Interface edits in a minibinder against a Varibaculum TetR/AcrR family regulator

An arginine projected from a helix near the N-terminus of the target, a TetR/AcrR family transcriptional regulator from Varibaculum. It lay beside a hydrophobic patch, with an acidic stretch at the other end of the site. A 93-residue helical minibinder spanned this surface. All structures and binding effects described here were computed, and remain estimates until tested by experiment.

Target sequence: MEWAMQRFQQLDPKRARRIIDAAVSEFAEKGYEAANTNQIAKAAGISVGSLFQYFKTKENLFRYVINLGVGIIETDIGQILEDEISGREKLHKLMLLTVNSCEQYPEYQQLYHEITATGNRDLTLDIARELESYSAAGLVKLIKQGQERGEIRTDLPAEVLAFTVDNTMVMMQYSLSTPYFKGRAQLYQMAPAKEFAEQMTEILWSTLEKRQ

Starting binder sequence: GEAEARRRYLRAQQLLSIAARRGKRSPNYRAFVAFEAARLIEPMDPDGDVQRAIFATLRDDDLSAEEFRRRLEEVKRALEAAYERYLRRERRR

Computed backbone of the complex, before any changes:
């Protein structure tokens, strides 16, 4: 990967994992600005000098960690988009994926929250585009395929319909993984995560499906 | 317990199967698969042999598409063997 030195690429897997796990935890907890590379090295059981040899800068380490998060998105969403199943079934799998990823990858979810909350930094804008491009293109493709098969309405652009699905997924993530939005969701007596995903599938599909 | 180990095993095999089907793709994708598969299988790979095979395959930018697929299938078989050994050890307890 372009942000890691060759010396890191040659590390024993267990050591490489300790470094990445430590970095993910520190960035997820503190955000980029407050994250402390001394603490990352300590948690990984290495010297700060070694950490510098592997990544050179805090920004490179952060970009490496962010791009592992892109890999999560590419793996799981890509599989759903490639499955030979109906558009409704793909939507249901996306809703389930959303709730399951909050449990499977809680630190990456917190990292996503930190990125979206920090605003107008040039670094943040580049990262946002990279993170969202794969999923946005995939959701538009899903909608277009459903329109072509006669499953999904054609009176609105595929892009707007995909954006509605994407926004729902983002707000589900926030409602399941952040204290503020969990509290907000409780005001609406939100169902447990799996049932919530099923309810969201029904609502979204009724909005997307071809009328008749 | 045995249910959690099975969940980890099946997910790791799924990640490796997807990688074998899709081909090498981006280095970011391959890095994620390597780190996540290694994390999932750690309890059933105490010597680290399968983890090293995972990393050697997924992080080698120079493999051909055909060699990449072939090595991933070998890794998947090694993981299956490691999982079967793990189950035998756990059932003796």
């Amino acid at each position: 990967m372009e942000w890691a030195m060759q010396r890191f690429q040659q590390l024993d897997p267990k050591r490489a994992r300790r470094i990445i796990d430590a970095a993910v935890s520190e960035f997820a907890e503190k955000g980029y600005e407050a994250a402390n590379t001394n603490q990352i090295a300590k948690a990984a059981g290495i010297s700060v000098g070694s950490l510098f040899q592997y990544f050179k800068t805090k920004e490179n380490l952060f970009r490496y960690v962010i791009n592992l998060g892109v890999g999560i998105i590419e793996t799981d969403i890509g599989q759903i988009l490639e499955d030979e199943i109906s558009g409704r079934e793909k939507l249901h799998k996306l809703m389930l994926l959303t709730v399951n990823s909050c449990e499977q990858y809680p630190e990456y979810q917190q990292l996503y929250h930190e990125i979206t909350a920090t605003g107008n930094r040039d670094l943040t804008l580049d990262i946002a585009r990279e993170l969202e491009s794969y999923s946005a293109a995939g959701l538009v493709k899903l909608i277009k395929q459903g329109q072509e098969r006669g499953e999904i309405r054609t009176d609105l652009p595929a892009e707007v319909l995909a954006f509605t699905v994407d926004n729902t997924m983002v707000m589900m993530q926030y409602s399941l993984s952040t204290p503020y939005f969990k509290g907000r969701a409780q005001l609406y007596q939100m169902a447990p995560a799996k049932e919530f995903a099923e309810q969201m599938t029904e609502i979204l599909w009724s909005t997307l499906e071809k009328r008749q | 317990g045995e249910a959690e180990a099975r969940r980890r095993y099946l997910r790791a095999q799924q990640l490796l199967s997807i990688a074998a089907r899709r081909g090498k793709r981006s280095p970011n994708y391959r890095a994620f698969v390597a780190f996540e598969a290694a994390r999932l299988i750690e309890p059933m790979d105490p010597d680290g042999d399968v983890q090293r095979a995972i990393f050697a395959t997924l992080r080698d930018d120079d493999l051909s598409a055909e060699e990449f697929r072939r090595r991933l299938e070998e890794v998947k078989r090694a993981l299956e063997a490691a999982y079967e050994r793990y189950l035998r050890r756990e059932r003796r307890r």

In the starting model, that arginine, target R17, was held by binder E42 and Q51. Binder helix 2 laid F32 and F35 across the middle of the site, helix 1 faced the target from E74 to E82, and helix 3 covered the region around target P13. Each variant carried one edit to the template, meaning the best design at that point.

R59F, in binder helix 3, was predicted to favor binding. The arginine had rested against target Q9 and hydrogen-bonded to its backbone. Phenylalanine kept only the packing, while binder F55 gained contact with target A16 and binder N28 lost target M1. Better nonpolar packing along helix 3 may have outweighed the lost hydrogen bond. The edit was carried forward.

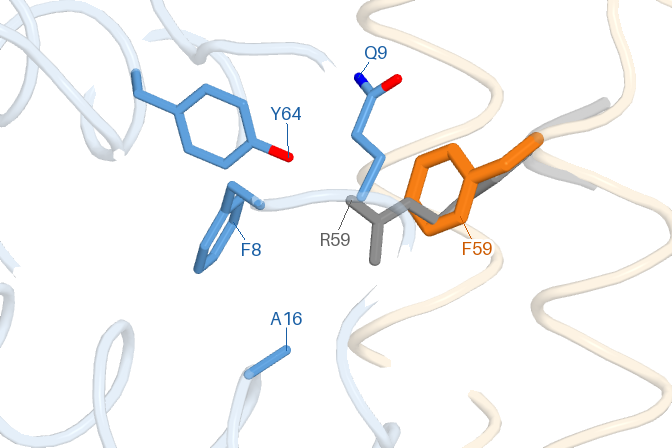
Binder edit R59F, with the old side chain in gray, the new one in orange, and target F8, Q9, A16 and Y64 in blue. Here and below, any dashes link polar atoms that lie close in one sampled model; the description keeps to bonds found in a majority of the models.

The A38T variant showed improved binding in the predictions. The alanine, in helix 2, had only grazed target R17, whereas threonine hydrogen-bonded to it and packed against target P13. Binder R39 gained a salt bridge with target D21, although it also came near the like charge of R17. Binder A31 reached target M1, and the backbone of binder P46 lost its hydrogen bond to target K14. Threonine apparently supplied a polar partner for R17 with little added bulk, and it joined R59F in the template.

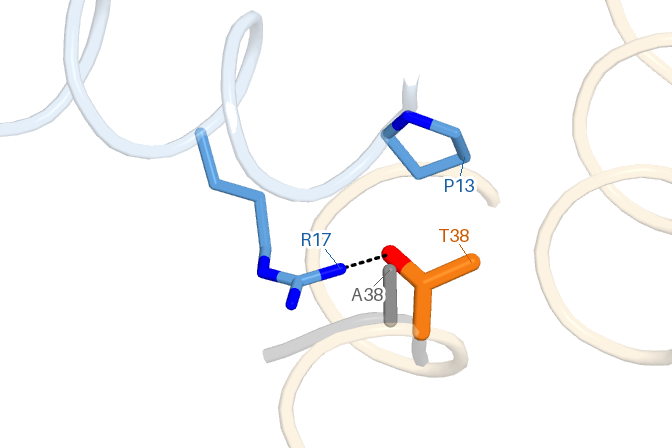
Binder edit A38T beside target P13 and R17.

Grafting S26N onto the template left its predicted grip unchanged. At this loop position, serine and asparagine both hydrogen-bonded to target E74, so the amide seemed simply to take over from the hydroxyl. The template kept S26.

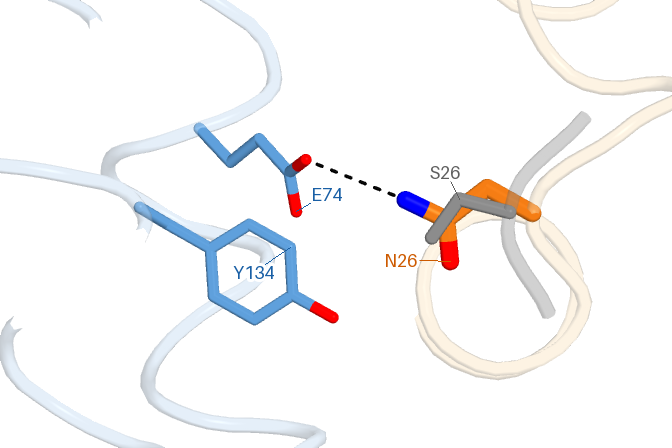
Binder edit S26N with target E74 and Y134.

The modelled interaction of the V33S variant kept the strength of the template. Valine, in helix 2, had made only marginal contact with target T75, and serine had no consistent partner. The position probably contributed little to the interface, and valine was retained.

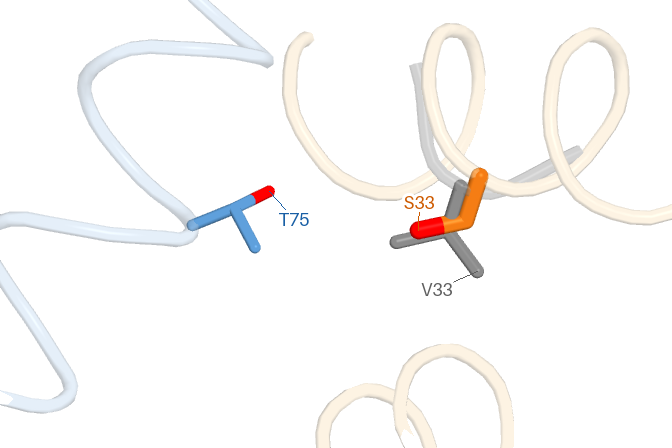
Binder edit V33S near target T75.

Against the template, the I18H variant tied on predicted affinity. Isoleucine, in helix 1, had lain against target T75 and Q79. Histidine kept Q79 and exchanged the T75 contact for a hydrogen bond to target E82. Binder R21 meanwhile lost its bonds to Q79 and E82, and binder R22 its bond to the T75 backbone. The gain and the losses plausibly cancelled, and the edit was not adopted.

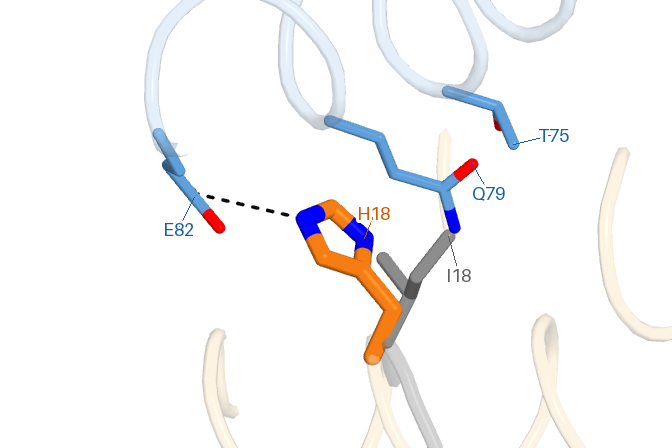
Binder edit I18H with target T75, Q79 and E82.

Benchmarked against the template, the T38Q variant ranked lower for predicted binding. Glutamine still hydrogen-bonded to target R17 but packed along that residue instead of target P13. Binder S26, A31 and F32 also lost their respective contacts with target E74, M1 and Y105. The longer side chain may have shifted how helix 2 sat, and T38 stayed.

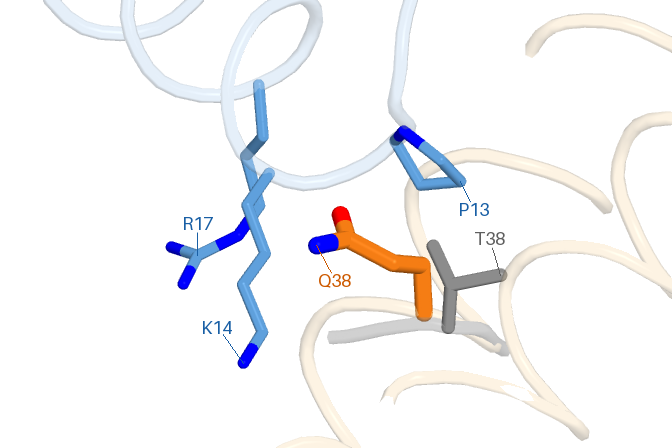
Binder edit T38Q with target P13, K14 and R17.

A31I, in helix 2, had a neutral influence on computed binding. Alanine had touched only target M1, while isoleucine also reached target Y64 and L68. Binder N28, however, lost its hydrogen bond to target N67, which may have offset the extra hydrophobic contact. The template kept alanine.

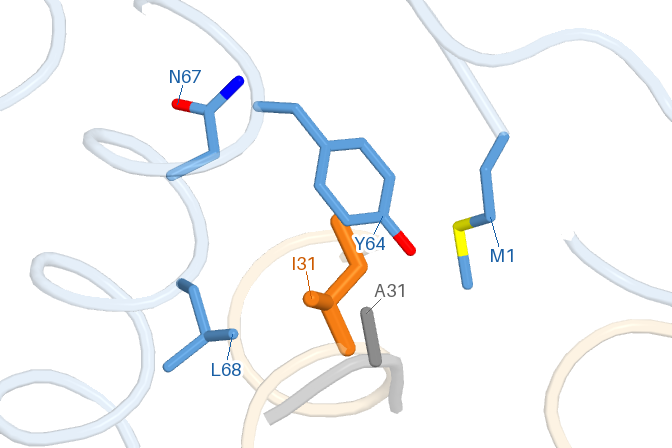
Binder edit A31I with target M1, Y64, N67 and L68.

The F32E variant showed greatly reduced binding in the predictions. The phenylalanine ring, in helix 2, had covered target G71, I72, T75 and Y105. Glutamate instead lay against target N67, L68 and G71 and hydrogen-bonded to the G71 backbone. Binder S26 and N28 lost hydrogen bonds, and binder A31 left target M1. A glycine in a helix leaves a shallow recess that a ring can fill, and placing a carboxylate on this largely nonpolar surface was probably costly. The edit was dropped.

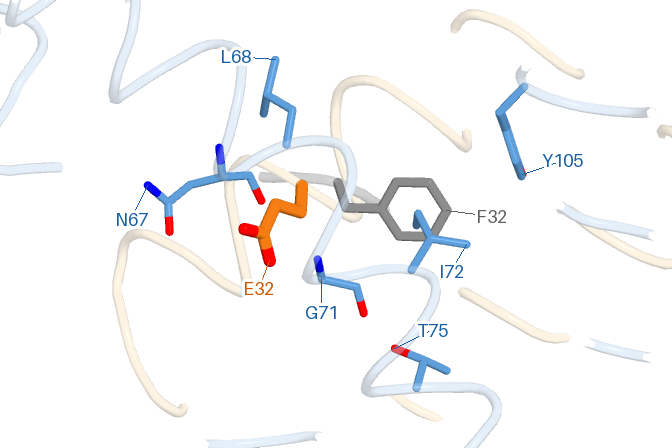
Binder edit F32E with target N67, L68, G71, I72, T75 and Y105.

Grafting T38D onto the template sharply loosened its predicted grip. Aspartate formed a salt bridge with target R17, and binder R25 gained one with target E74. Yet threonine's packing against target P13 disappeared, as did the contacts of binder S26 with E74 and binder A31 with target M1, and the packing of binder R39 against R17. The new ion pairs may not have repaid the cost of stripping water from a carboxylate in a confined spot. T38 was retained.

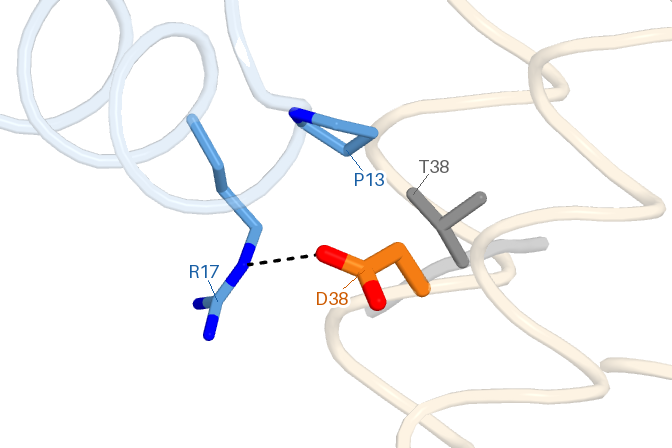
Binder edit T38D beside target P13 and R17.

The interaction made by the N28Q variant was computed to match the template in strength. Glutamine, early in helix 2, stayed against target N67 but lacked asparagine's hydrogen bond to it. Binder R22 lost its bond to the target T75 backbone, and binder R39 drew away from target R17. The N67 hydrogen bond thus appeared dispensable, and the template was unchanged.

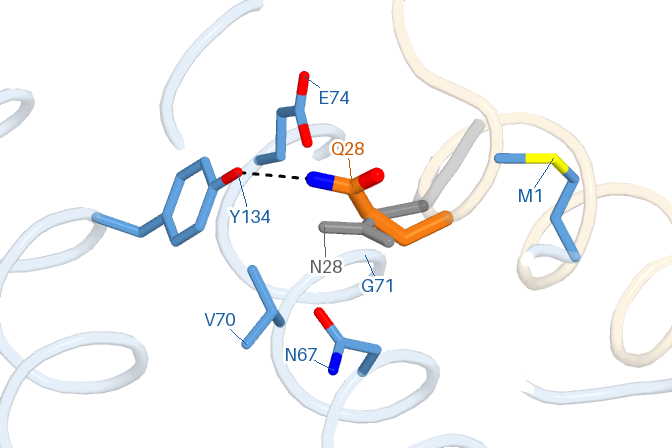
Binder edit N28Q with target residues including N67, V70, G71 and E74.

Against the template, the F59E variant lost on predicted affinity. Glutamate gave up the ring's packing against target Q9 and merely brushed target M1. Binder T38 also lost contact with target P13, and binder R22 with the target T75 backbone. Since phenylalanine outranked both arginine and glutamate, this position seemed to prefer a nonpolar surface to either charge. F59 remained.

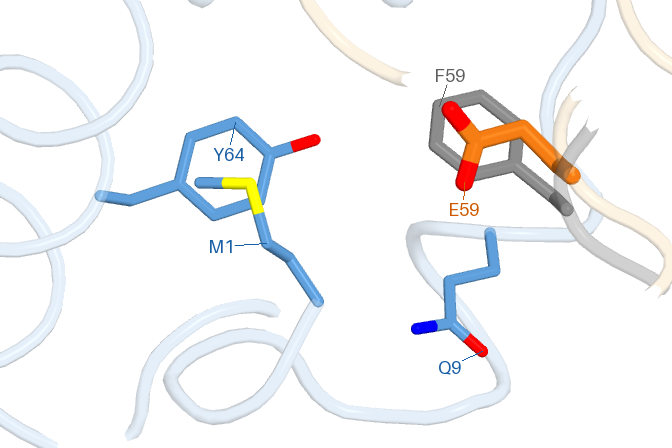
Binder edit F59E with target M1, Q9 and Y64.

Compared with the template, the R39I variant ranked far lower for predicted binding. The arginine, in helix 2, had formed a salt bridge with target D21 and lain against target R17 despite their shared charge. The variant could not be placed reliably on the target, so its contacts were unknown. Loss of the D21 pairing was one possible cause, and R39 was kept.

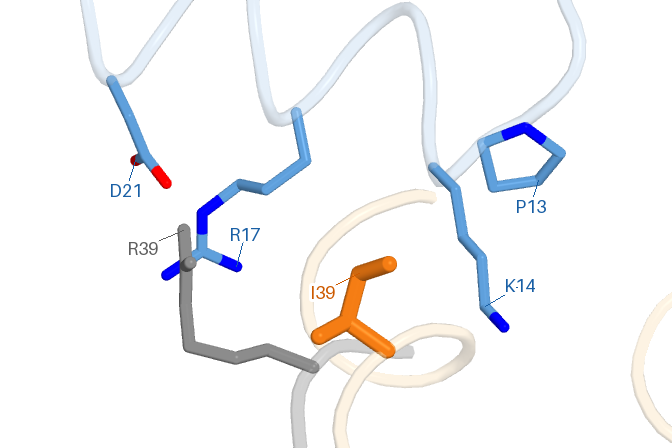
Binder edit R39I with target P13, K14, R17 and D21.

F35L, in the middle of helix 2, was predicted to be neutral for binding. Phenylalanine had nestled among target F8, A16, R17, I20, Y64 and L68. Leucine kept these partners except the aromatic F8 and Y64, and binder A31 lost target M1. A smaller hydrophobic side chain apparently filled enough of the pocket, but with no gain the template kept F35.

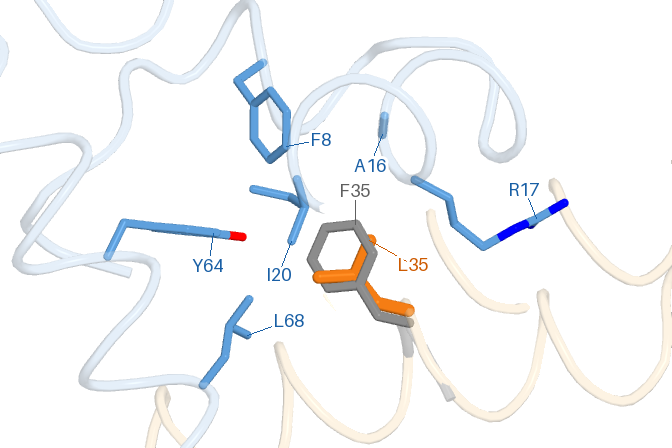
Binder edit F35L among target F8, A16, R17, I20, Y64 and L68.

The T38W variant showed much weaker predicted binding. Threonine had fitted against target P13 and R17, but with tryptophan no dependable model of the complex emerged. The indole was probably too large for the space, although there were no contacts to confirm this. The edit was discarded.

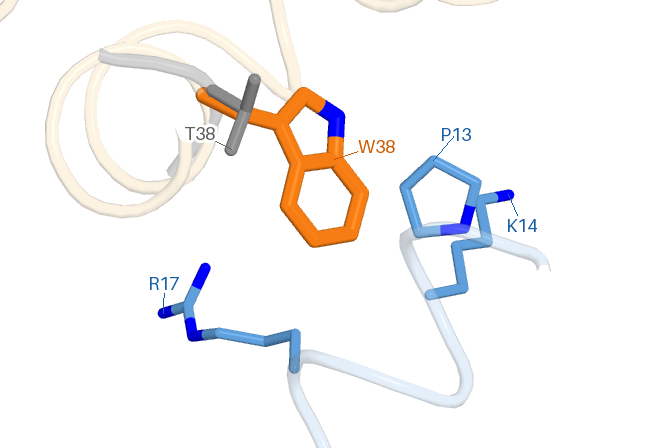
Binder edit T38W with target P13, K14 and R17.

Grafting T38S onto the template left its computed grip about the same. Serine preserved the hydrogen bond to target R17 while losing the packing against target P13. Taken with the other residues tried here, this suggested that a small, uncharged hydrogen-bonding group mattered more than threonine's methyl. The template kept T38.

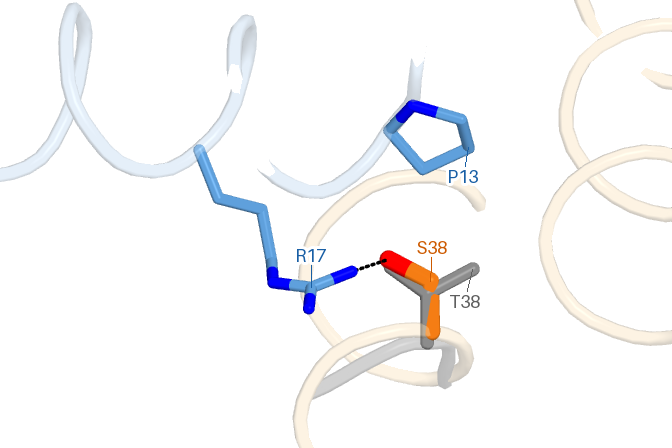
Binder edit T38S beside target P13 and R17.

The modelled interaction of the F55V variant lost much strength against the template. Phenylalanine, in helix 3, had pressed on target P13 and A16, whereas valine scarcely reached target Q9 and P13. Binder P27, A31 and F32 picked up packing with target E2, Y64 and L68, respectively, but binder R22 and S26 lost hydrogen bonds to target E74, as did binder N28 to target N67. Such distant changes suggested that the ring helped to seat the whole binder. F55 was retained.

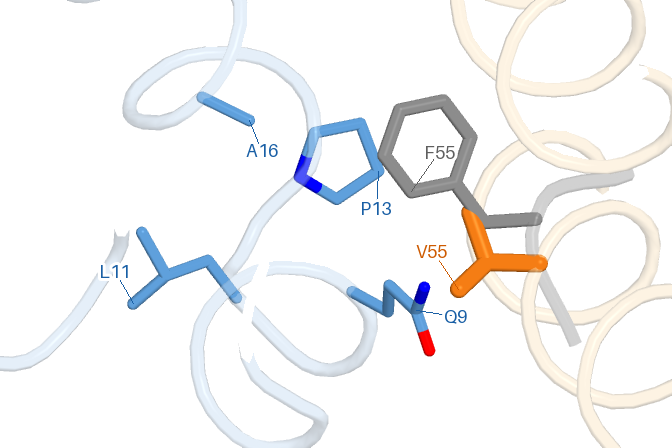
Binder edit F55V with target Q9, L11, P13 and A16.

Against the template, the Y29L variant won on predicted affinity. Tyrosine and leucine, in helix 2, both rested against target E74, and binder N28 lost its hydrogen bond to target N67. These contacts did not explain the gain. The edit was carried forward.

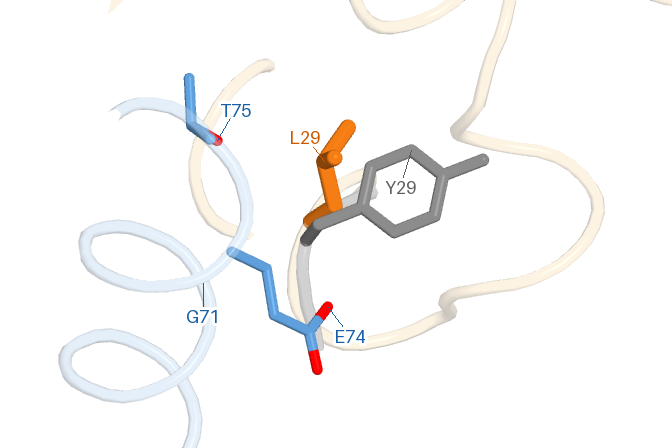
Binder edit Y29L with target G71, E74 and T75.

The best design overall was Y29L+A38T+R59F, which ranked far above the start for predicted binding and had a confidently modelled interface.

Final binder sequence: GEAEARRRYLRAQQLLSIAARRGKRSPNLRAFVAFEATRLIEPMDPDGDVQRAIFATLFDDDLSAEEFRRRLEEVKRALEAAYERYLRRERRR

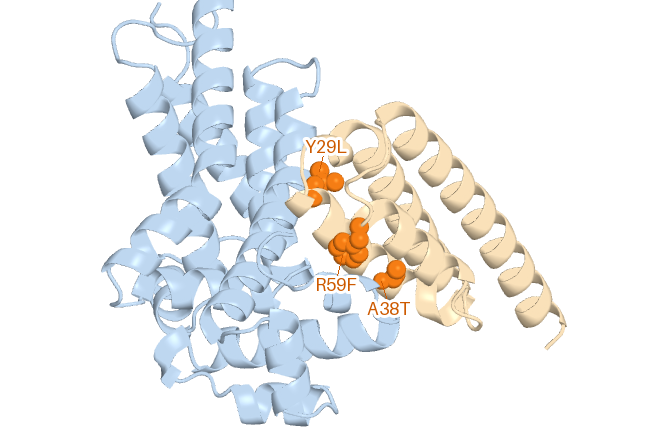
The final complex, with the target in pale blue, the binder in pale orange, and the side chains changed by Y29L+A38T+R59F as orange spheres.

Overall, the predictions favored large nonpolar side chains at the main packing sites: binder F32 over target G71 and Y105, F55 on target P13 and A16, and F59 against target Q9. Binder position 35 accepted phenylalanine or leucine, and position 29 did better with leucine than tyrosine. Around target R17, they favored threonine or serine at binder position 38, with binder R39 reaching target D21. Binder R11, R22, E42 and R52 added salt bridges in the model but were not varied, and the edits tried at binder positions 18, 26, 28, 31 and 33 made little difference. The predictions disfavored glutamate at binder position 32, either charge at 59, long, bulky or acidic side chains at 38, isoleucine at 39, and shrinking 55 to valine.